# Nanobody swaps against a bacterial nucleotidyl transferase domain

The target was a bacterial polymerase nucleotidyl transferase domain-containing protein, possibly just one domain of it.

Target sequence: MADDAVIKRLKAMNHQLNKDFGVSKIGIFGSYARGNYDKDSDLDVLIEFDRPVNLFEFSRLKTFLTNQLGIQVDLVTPGALKPLIKDKILKSVSYI

Starting nanobody (VHH): EVQLVESGGGLVQAGGSLRLSCVASGITIENDIMAWYRQPPGNERDWVATIRPSRTQYADSVKGRFTVSRDNAKNTLYLQMNSLEPEDTATYYCWDLDDDIWGQGTLVTVSS

Backbone model:
């Protein structure tokens, strides 16, 4: 119940994330995507944008998500992933 | 009746310390994800700290100065605030993330 609440809250923000932050795709990966998570697990979030986003805008998004969810998220973009791990992550991501 | 009640707020001088309490009734907070938020005068509510079953997380602005903890026997969440600054002035709220229950807040005023 509580663990699913974080994912549910994130899904509910889809429209706002697109409108206010330019997010075109949002996915979860890692332990949450595999269904192997608990209340101490990190929430790993993959973000794609429909426009260029600078470091300040990225930081603002991370702060907004933390404020809405009550937990810090590990926020990454596909371009920030090293090639070796990128394929593994993209194969396991659950887009919401 | 389910409720969270914050206490321990007050007036304190810059550099001082304060300990906030959040007492839960009607629910058990053991192993819940619990958080502290604050709302500065005229501003939106901001995340401060979160406690999970085995880890804690803090906003950058409070790291090293604030400590979140809980006492399961007393069903109470704490926020120890040290090296207080005027920018820490706010109404502080606790939130049970698992049950989606908020307290009513306690005011902390830090004077220079």
């Amino acid at each position: 119940m509580a663990d699913d609440a974080v994912i549910k809250r994130l899904k509910a923000m889809n429209h706002q994330l697109n409108k206010d932050f330019g997010v075109s795709k949002i996915g979860i990966f890692g332990s949450y995507a595999r269904g192997n998570y608990d209340k101490d697990s990190d929430l790993d979030v993959l973000i794609e944008f429909d426009r260029p986003v600078n470091l300040f805008e990225f930081s603002r998004l991370k702060t907004f998500l933390t404020n809405q969810l009550g937990i810090q998220v590990d926020l990454v973009t596909p371009g920030a992933l090293k090639p070796l791990i990128k394929d593994k992550i993209l194969k396991s991501v659950s887009y919401i | 009746e389910v409720q969270l009640v914050e206490s321990g707020g007050g007036l304190v001088q810059a550099g001082g310390s304060l300990r906030l309490s959040c007492v839960a009734s009607g629910i058990t907070i053991e192993n819940d994800i619990m958080a502290w938020y604050r709302q500065p005068p005229g501003n939106e509510r901001d995340w401060v700290a979160t406690i999970r079953p085995s880890r804690t997380q803090y906003a950058d602005s409070v790291k090293g100065r604030f400590t979140v903890s809980r006492d399961n026997a007393k069903n109470t969440l704490y926020l120890q605030m040290n090296s207080l600054e005027p920018e820490d002035t706010a109404t502080y709220y606790c939130w049970d993330l698992d049950d989606d229950i908020w307290g009513q807040g306690t005011l902390v005023t830090v004077s220079s």

The site combined a charged target loop (D38 to D42), a second loop (G70 to Q72) and helical residues including R9 and N67. Numbering is sequential along each chain, not an antibody scheme. Every structure and verdict on binding came from prediction, not measurement. Each step was compared with the parent, the best design up to then.

## Step 1: P53W, S54P, R55I, L97Y

In CDR2, P53 lay against target K39 and D40, S54 hydrogen-bonded to D40, and R55 formed a salt bridge with D42. CDR3's L97 contacted target R9 and G70. With all four swapped, the modelled interface deteriorated sharply. No reliable pose emerged, so no single swap could be blamed.

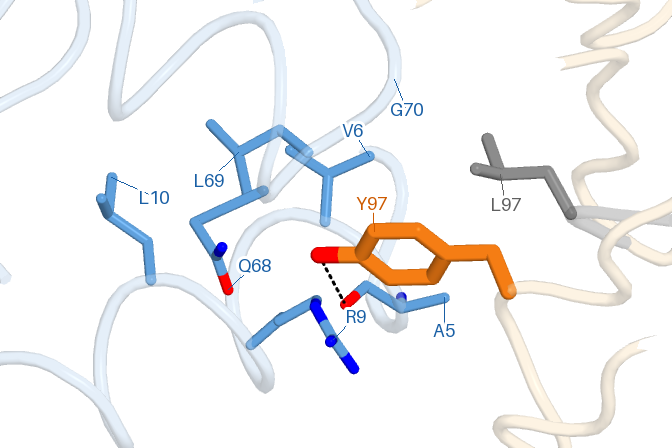
L97Y near target R9, L69 and G70, with the old side chain gray, the new one orange and target residues blue. Each close-up shows one of several predicted models, with close polar atoms joined by dashes; the text counts only contacts that most of the models share.

## Step 2: I33V

CDR1's I33 rested against target K39. Shortening it had an essentially neutral predicted effect, and the parent stayed. Valine kept that contact, suggesting the extra carbon mattered little, although binder R55 stopped packing against target D40.

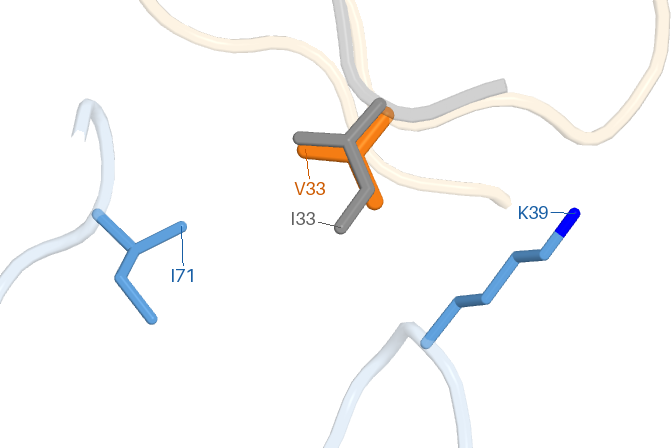
I33V beside target K39 and I71.

## Step 3: N31H, D32Y, S54R, R55K

N31's backbone hydrogen-bonded to target K39, and D32 paired with that lysine's charge. S54 and R55 held target D40, with R55 also reaching D42. The calculation favored the four swaps, and all were carried forward.

H31 kept the backbone bond, while Y32 gave up the salt bridge and only grazed K39. R54 packed against D40, and K55 reproduced arginine's contacts. Added positive charge beside the acidic loop may have helped, but the swaps were not separated.

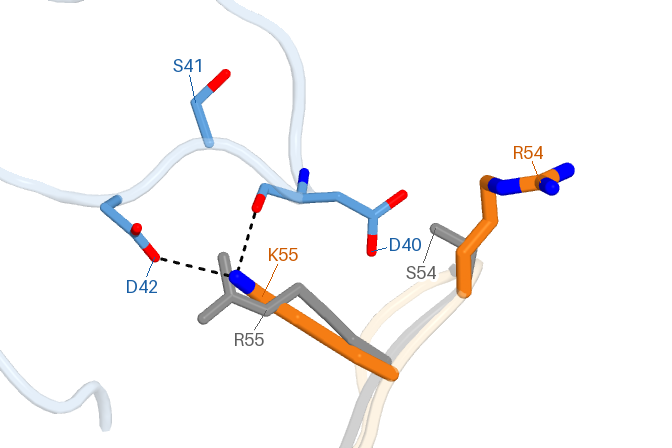
R55K and S54R beside target D40, S41 and D42.

## Step 4: H31D

H31 met target K39 through its backbone. With aspartate there, the modelled interface improved, giving a new parent. The same bond remained, so the contacts did not explain the gain; longer-range attraction to the lysine was one possibility.

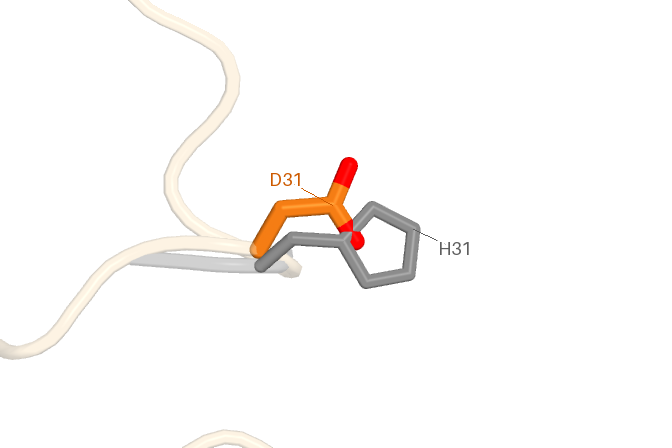
H31D, with no target residue close enough to be drawn.

## Step 5: Y32W

Binder Y32 only brushed target K39. The predicted effect of tryptophan was negative, and tyrosine stayed. W32 did pack against K39, but binder D31 lost its backbone bond to that residue. The larger ring may have shifted CDR1, trading a hydrogen bond for less useful packing.

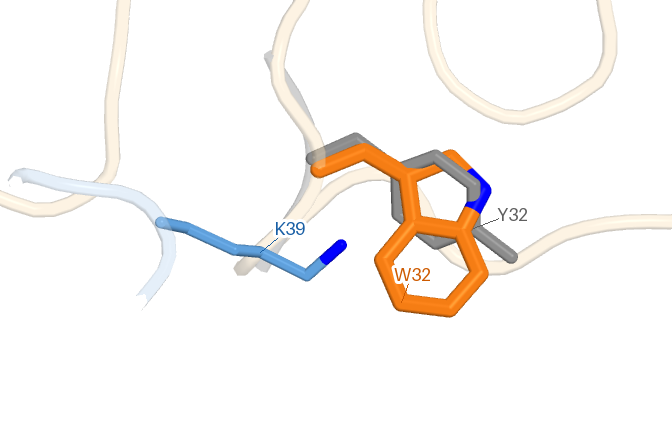
Y32W beside target K39.

## Step 6: R52K, D98E

R52 hydrogen-bonded to the backbone of target K39 and S41 and lay against D40 and I71. D98 formed a salt bridge with K39. This pair was favored by the calculation and entered the parent.

K52 kept the packing without the hydrogen bonds, while the longer E98 added packing to its K39 salt bridge. Binder K55 gained a bond from its backbone to target D40, and Q57 one to the backbone of target Q72. CDR2 may have settled more comfortably, though either swap could have been responsible.

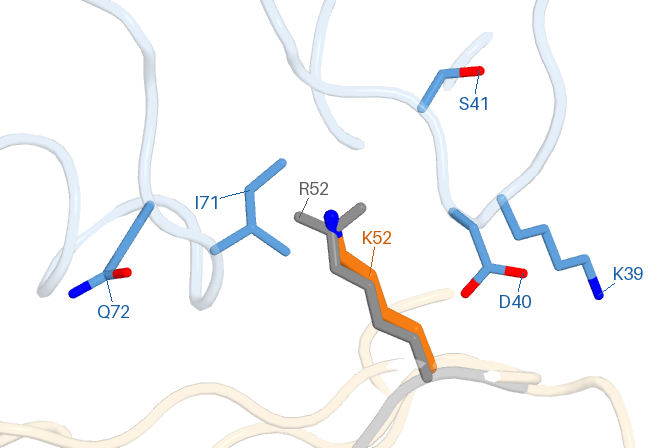
R52K among target K39, D40, S41 and I71.

## Step 7: D31P, I33L, P53N, Y58R

D31, I33 and P53 all contacted target K39, P53 also met D40, and Y58 skimmed Q72. The swaps had a strongly negative predicted effect and were dropped. Without a dependable pose the cause was unclear, though moving proline out of one loop and into another could have reshaped both.

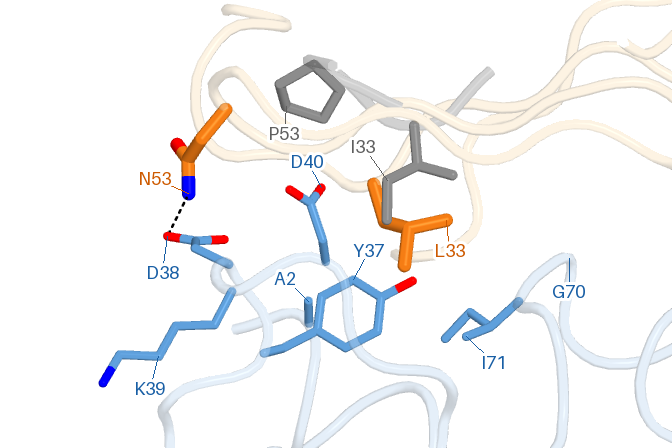
I33L and P53N near target D38, K39, D40 and I71.

## Step 8: W95E

CDR3's W95 lay against target R9 and L69. The calculation heavily disfavored glutamate, so tryptophan remained. E95 hardly reached R9 and formed no salt bridge, and binder K55 lost the bond from its backbone to target D40. The broad ring probably covered leucine and arginine's hydrocarbon stem in a way a small acid could not.

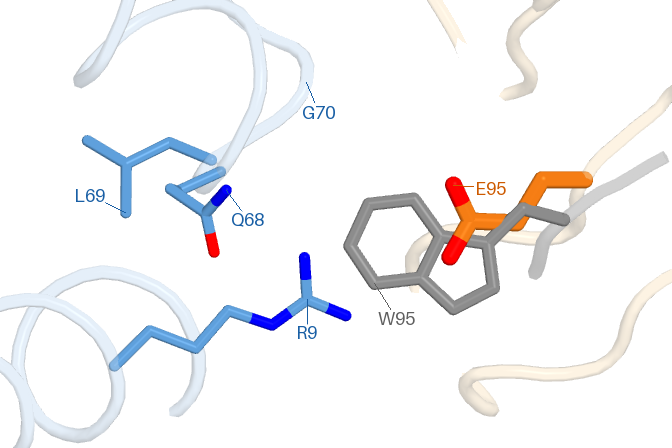
W95E near target R9, Q68 and L69.

## Step 9: K52R, K55N

K52 packed against target D40 and I71, while K55 bonded to D40 and paired with D42. The modelled interface deteriorated badly, and both lysines stayed. No trustworthy pose was found. Since earlier parents had accommodated R52, losing the charge at 55 was the likelier cause.

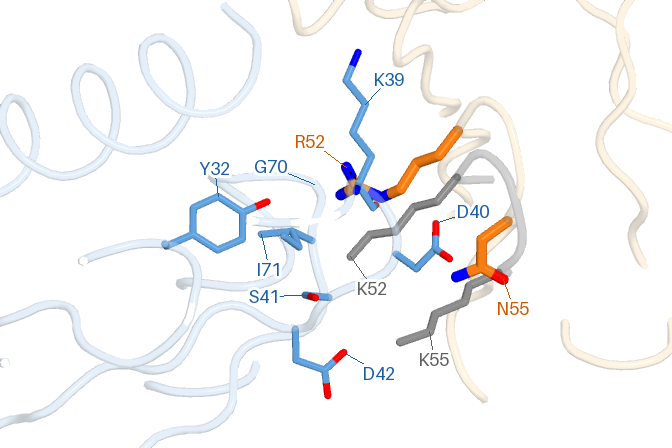
K52R and K55N near target D40, S41, D42 and I71.

## Step 10: K55I, Q57L

K55 engaged target D40 and D42, and Q57 packed against target Q72 and bonded to its backbone. The two hydrophobic replacements were strongly disfavored by the calculation and discarded.

I55 kept only the bond from its own backbone to D40, and L57 scarcely touched Q72. Framework R45 and W47 also lost contacts, with target N67 and Q72 respectively. Gains elsewhere, including CDR3 packing against target A2, apparently could not replace the lost polar interactions.

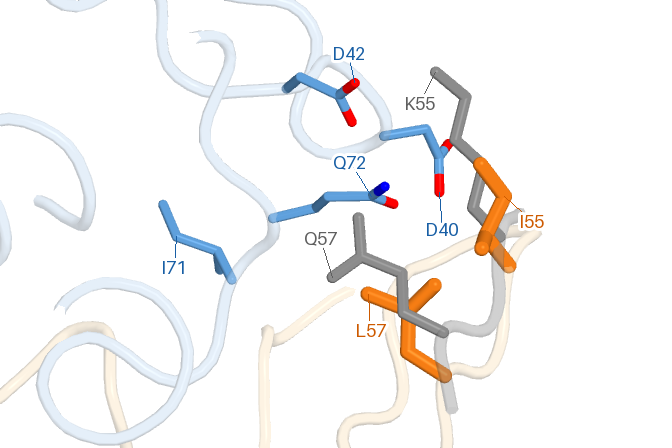
K55I and Q57L beside target D40, D42 and Q72.

## Step 11: K52R, R54S, K55R, E98D

In this parent, R54 formed salt bridges with target D38 and D40. K52 met target D40 and I71, K55 paired with D42, and E98 with K39. Restoring all four starting residues had a large negative predicted effect, and the parent was retained. No pose was convincing, although these residues had supported one at the start, which suggested that their effect depended on the altered CDR1.

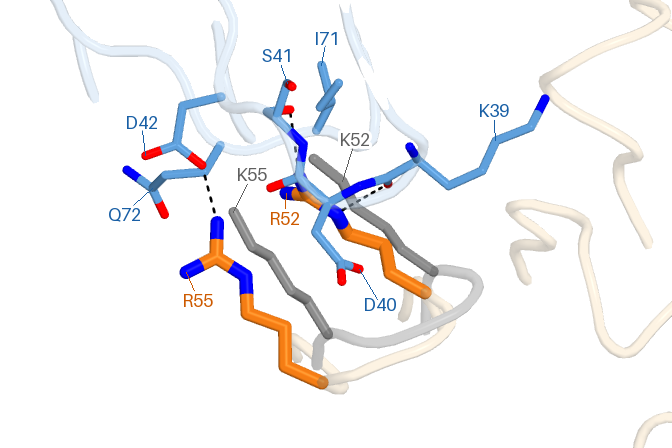
K52R and K55R near target D40, D42 and I71.

## Step 12: D31Q, D100Y

D31's backbone bonded to target K39, and CDR3's D100 lay just within reach of target R9. The modelled interface deteriorated greatly, and neither swap was kept.

Q31 preserved the backbone bond. Y100 bonded to the backbone of target A5 and packed against A5 and R9, while binder W95 lost its packing on R9. Tyrosine may have displaced a more valuable contact, though removing two acids near basic target residues could also have mattered.

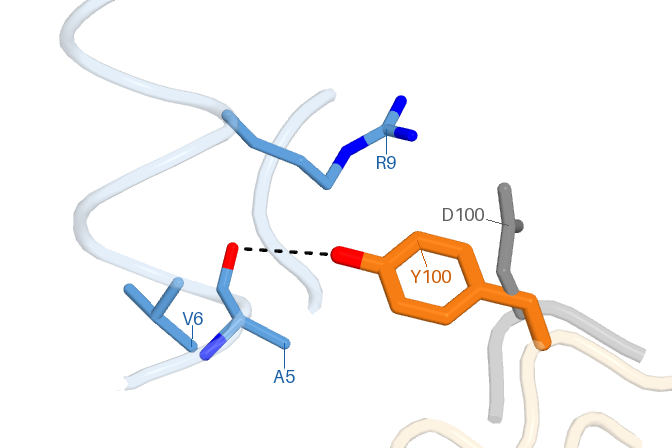
D100Y beside target A5, V6 and R9.

## Step 13: K52P, K55T, Y58V, L97F

K52 and K55 held the target's acidic loop, Y58 grazed target Q72, and L97 rested on target G70. The calculation disfavored this set by a wide margin, leaving the parent in place. The pose was too uncertain to interpret, but losing both positive charges was a plausible contributor.

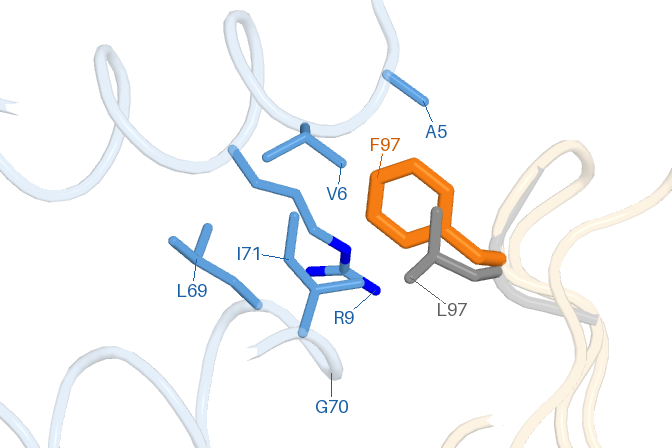
L97F, laid onto the earlier design's pose, near target R9, L69 and G70.

## Step 14: K55R

K55 hydrogen-bonded to target D40, packed against it and paired with D42. Arginine left the modelled interface about level, so lysine stayed. R55 made the same contacts, suggesting that either long, positive side chain could serve.

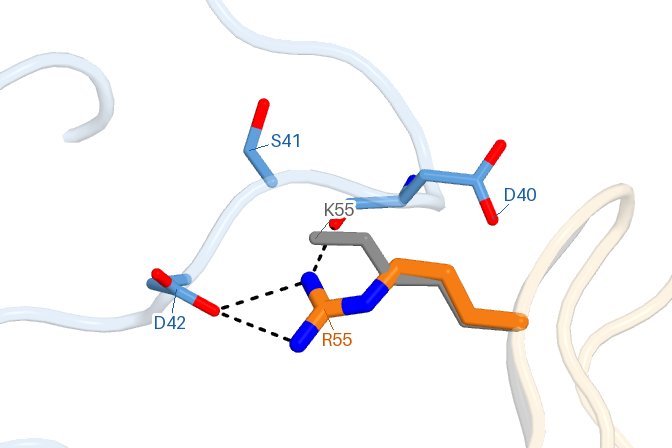
K55R beside target D40, S41 and D42.

## Step 15: P53M, L97V

P53 sat against target K39 and D40, and L97 against target G70. The predicted effect was severely negative, and the pair was set aside. No credible pose remained; methionine may have loosened CDR2, or valine may have fallen short of G70.

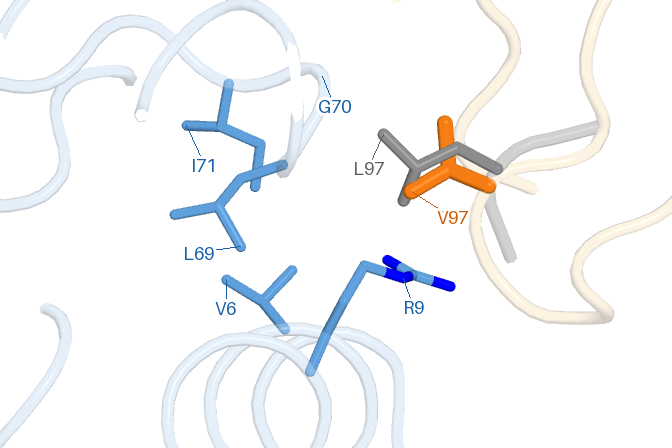
L97V near target R9, L69 and G70.

## Step 16: R54S, L97R, E98D, D100I

R54 paired with target D38 and D40, and E98 with K39. L97 covered target G70, and D100 lightly touched R9. With these swaps the modelled interface deteriorated steeply, and the parent stood. No reliable pose was available to separate weakened charge pairing from disruption of CDR3.

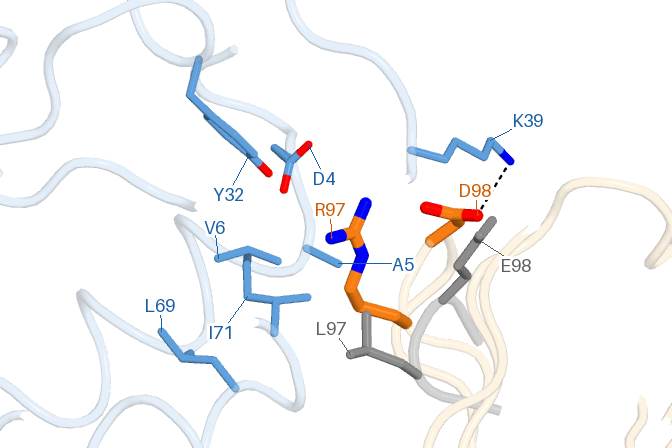
L97R and E98D near target V6, K39 and L69.

## The resulting design

The best design came from step 6 and carried N31D, D32Y, R52K, S54R, R55K and D98E. Its interface was confidently modelled and predicted to be far better than the starting one.

Final sequence: EVQLVESGGGLVQAGGSLRLSCVASGITIEDYIMAWYRQPPGNERDWVATIKPRKTQYADSVKGRFTVSRDNAKNTLYLQMNSLEPEDTATYYCWDLEDDIWGQGTLVTVSS

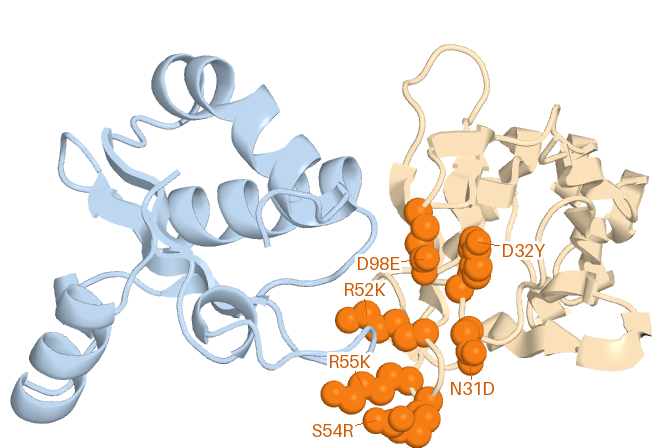
The whole final complex, with the target pale blue, the binder pale orange and side chains differing from the start as orange spheres.

## What the predictions favored

The predictions favored a positive CDR2 against the target's acidic loop: R54 facing D38 and D40, lysine or arginine at 55 facing D42, and K52 packing on D40 and I71. Target K39 was met by binder E98, the backbone of D31, and isoleucine or valine at 33. Only aspartate at 31 was isolated as a gain.

Binder W95 supplied a large aromatic surface for target R9 and L69, and Q57 a polar partner for target Q72. Binder Y37, R45, W47 and T50, never varied, held the target stretch from T66 to Q72.

The calculation argued against an acid at binder position 95 and tryptophan at 32. Removing the charge at 55, replacing P53 or L97, and placing bulky uncharged residues at 100 were also disfavored, though only ever alongside other swaps. Added contacts offered no predicted benefit in the variants where W95's packing on target R9 or D31's bond to target K39 was lost.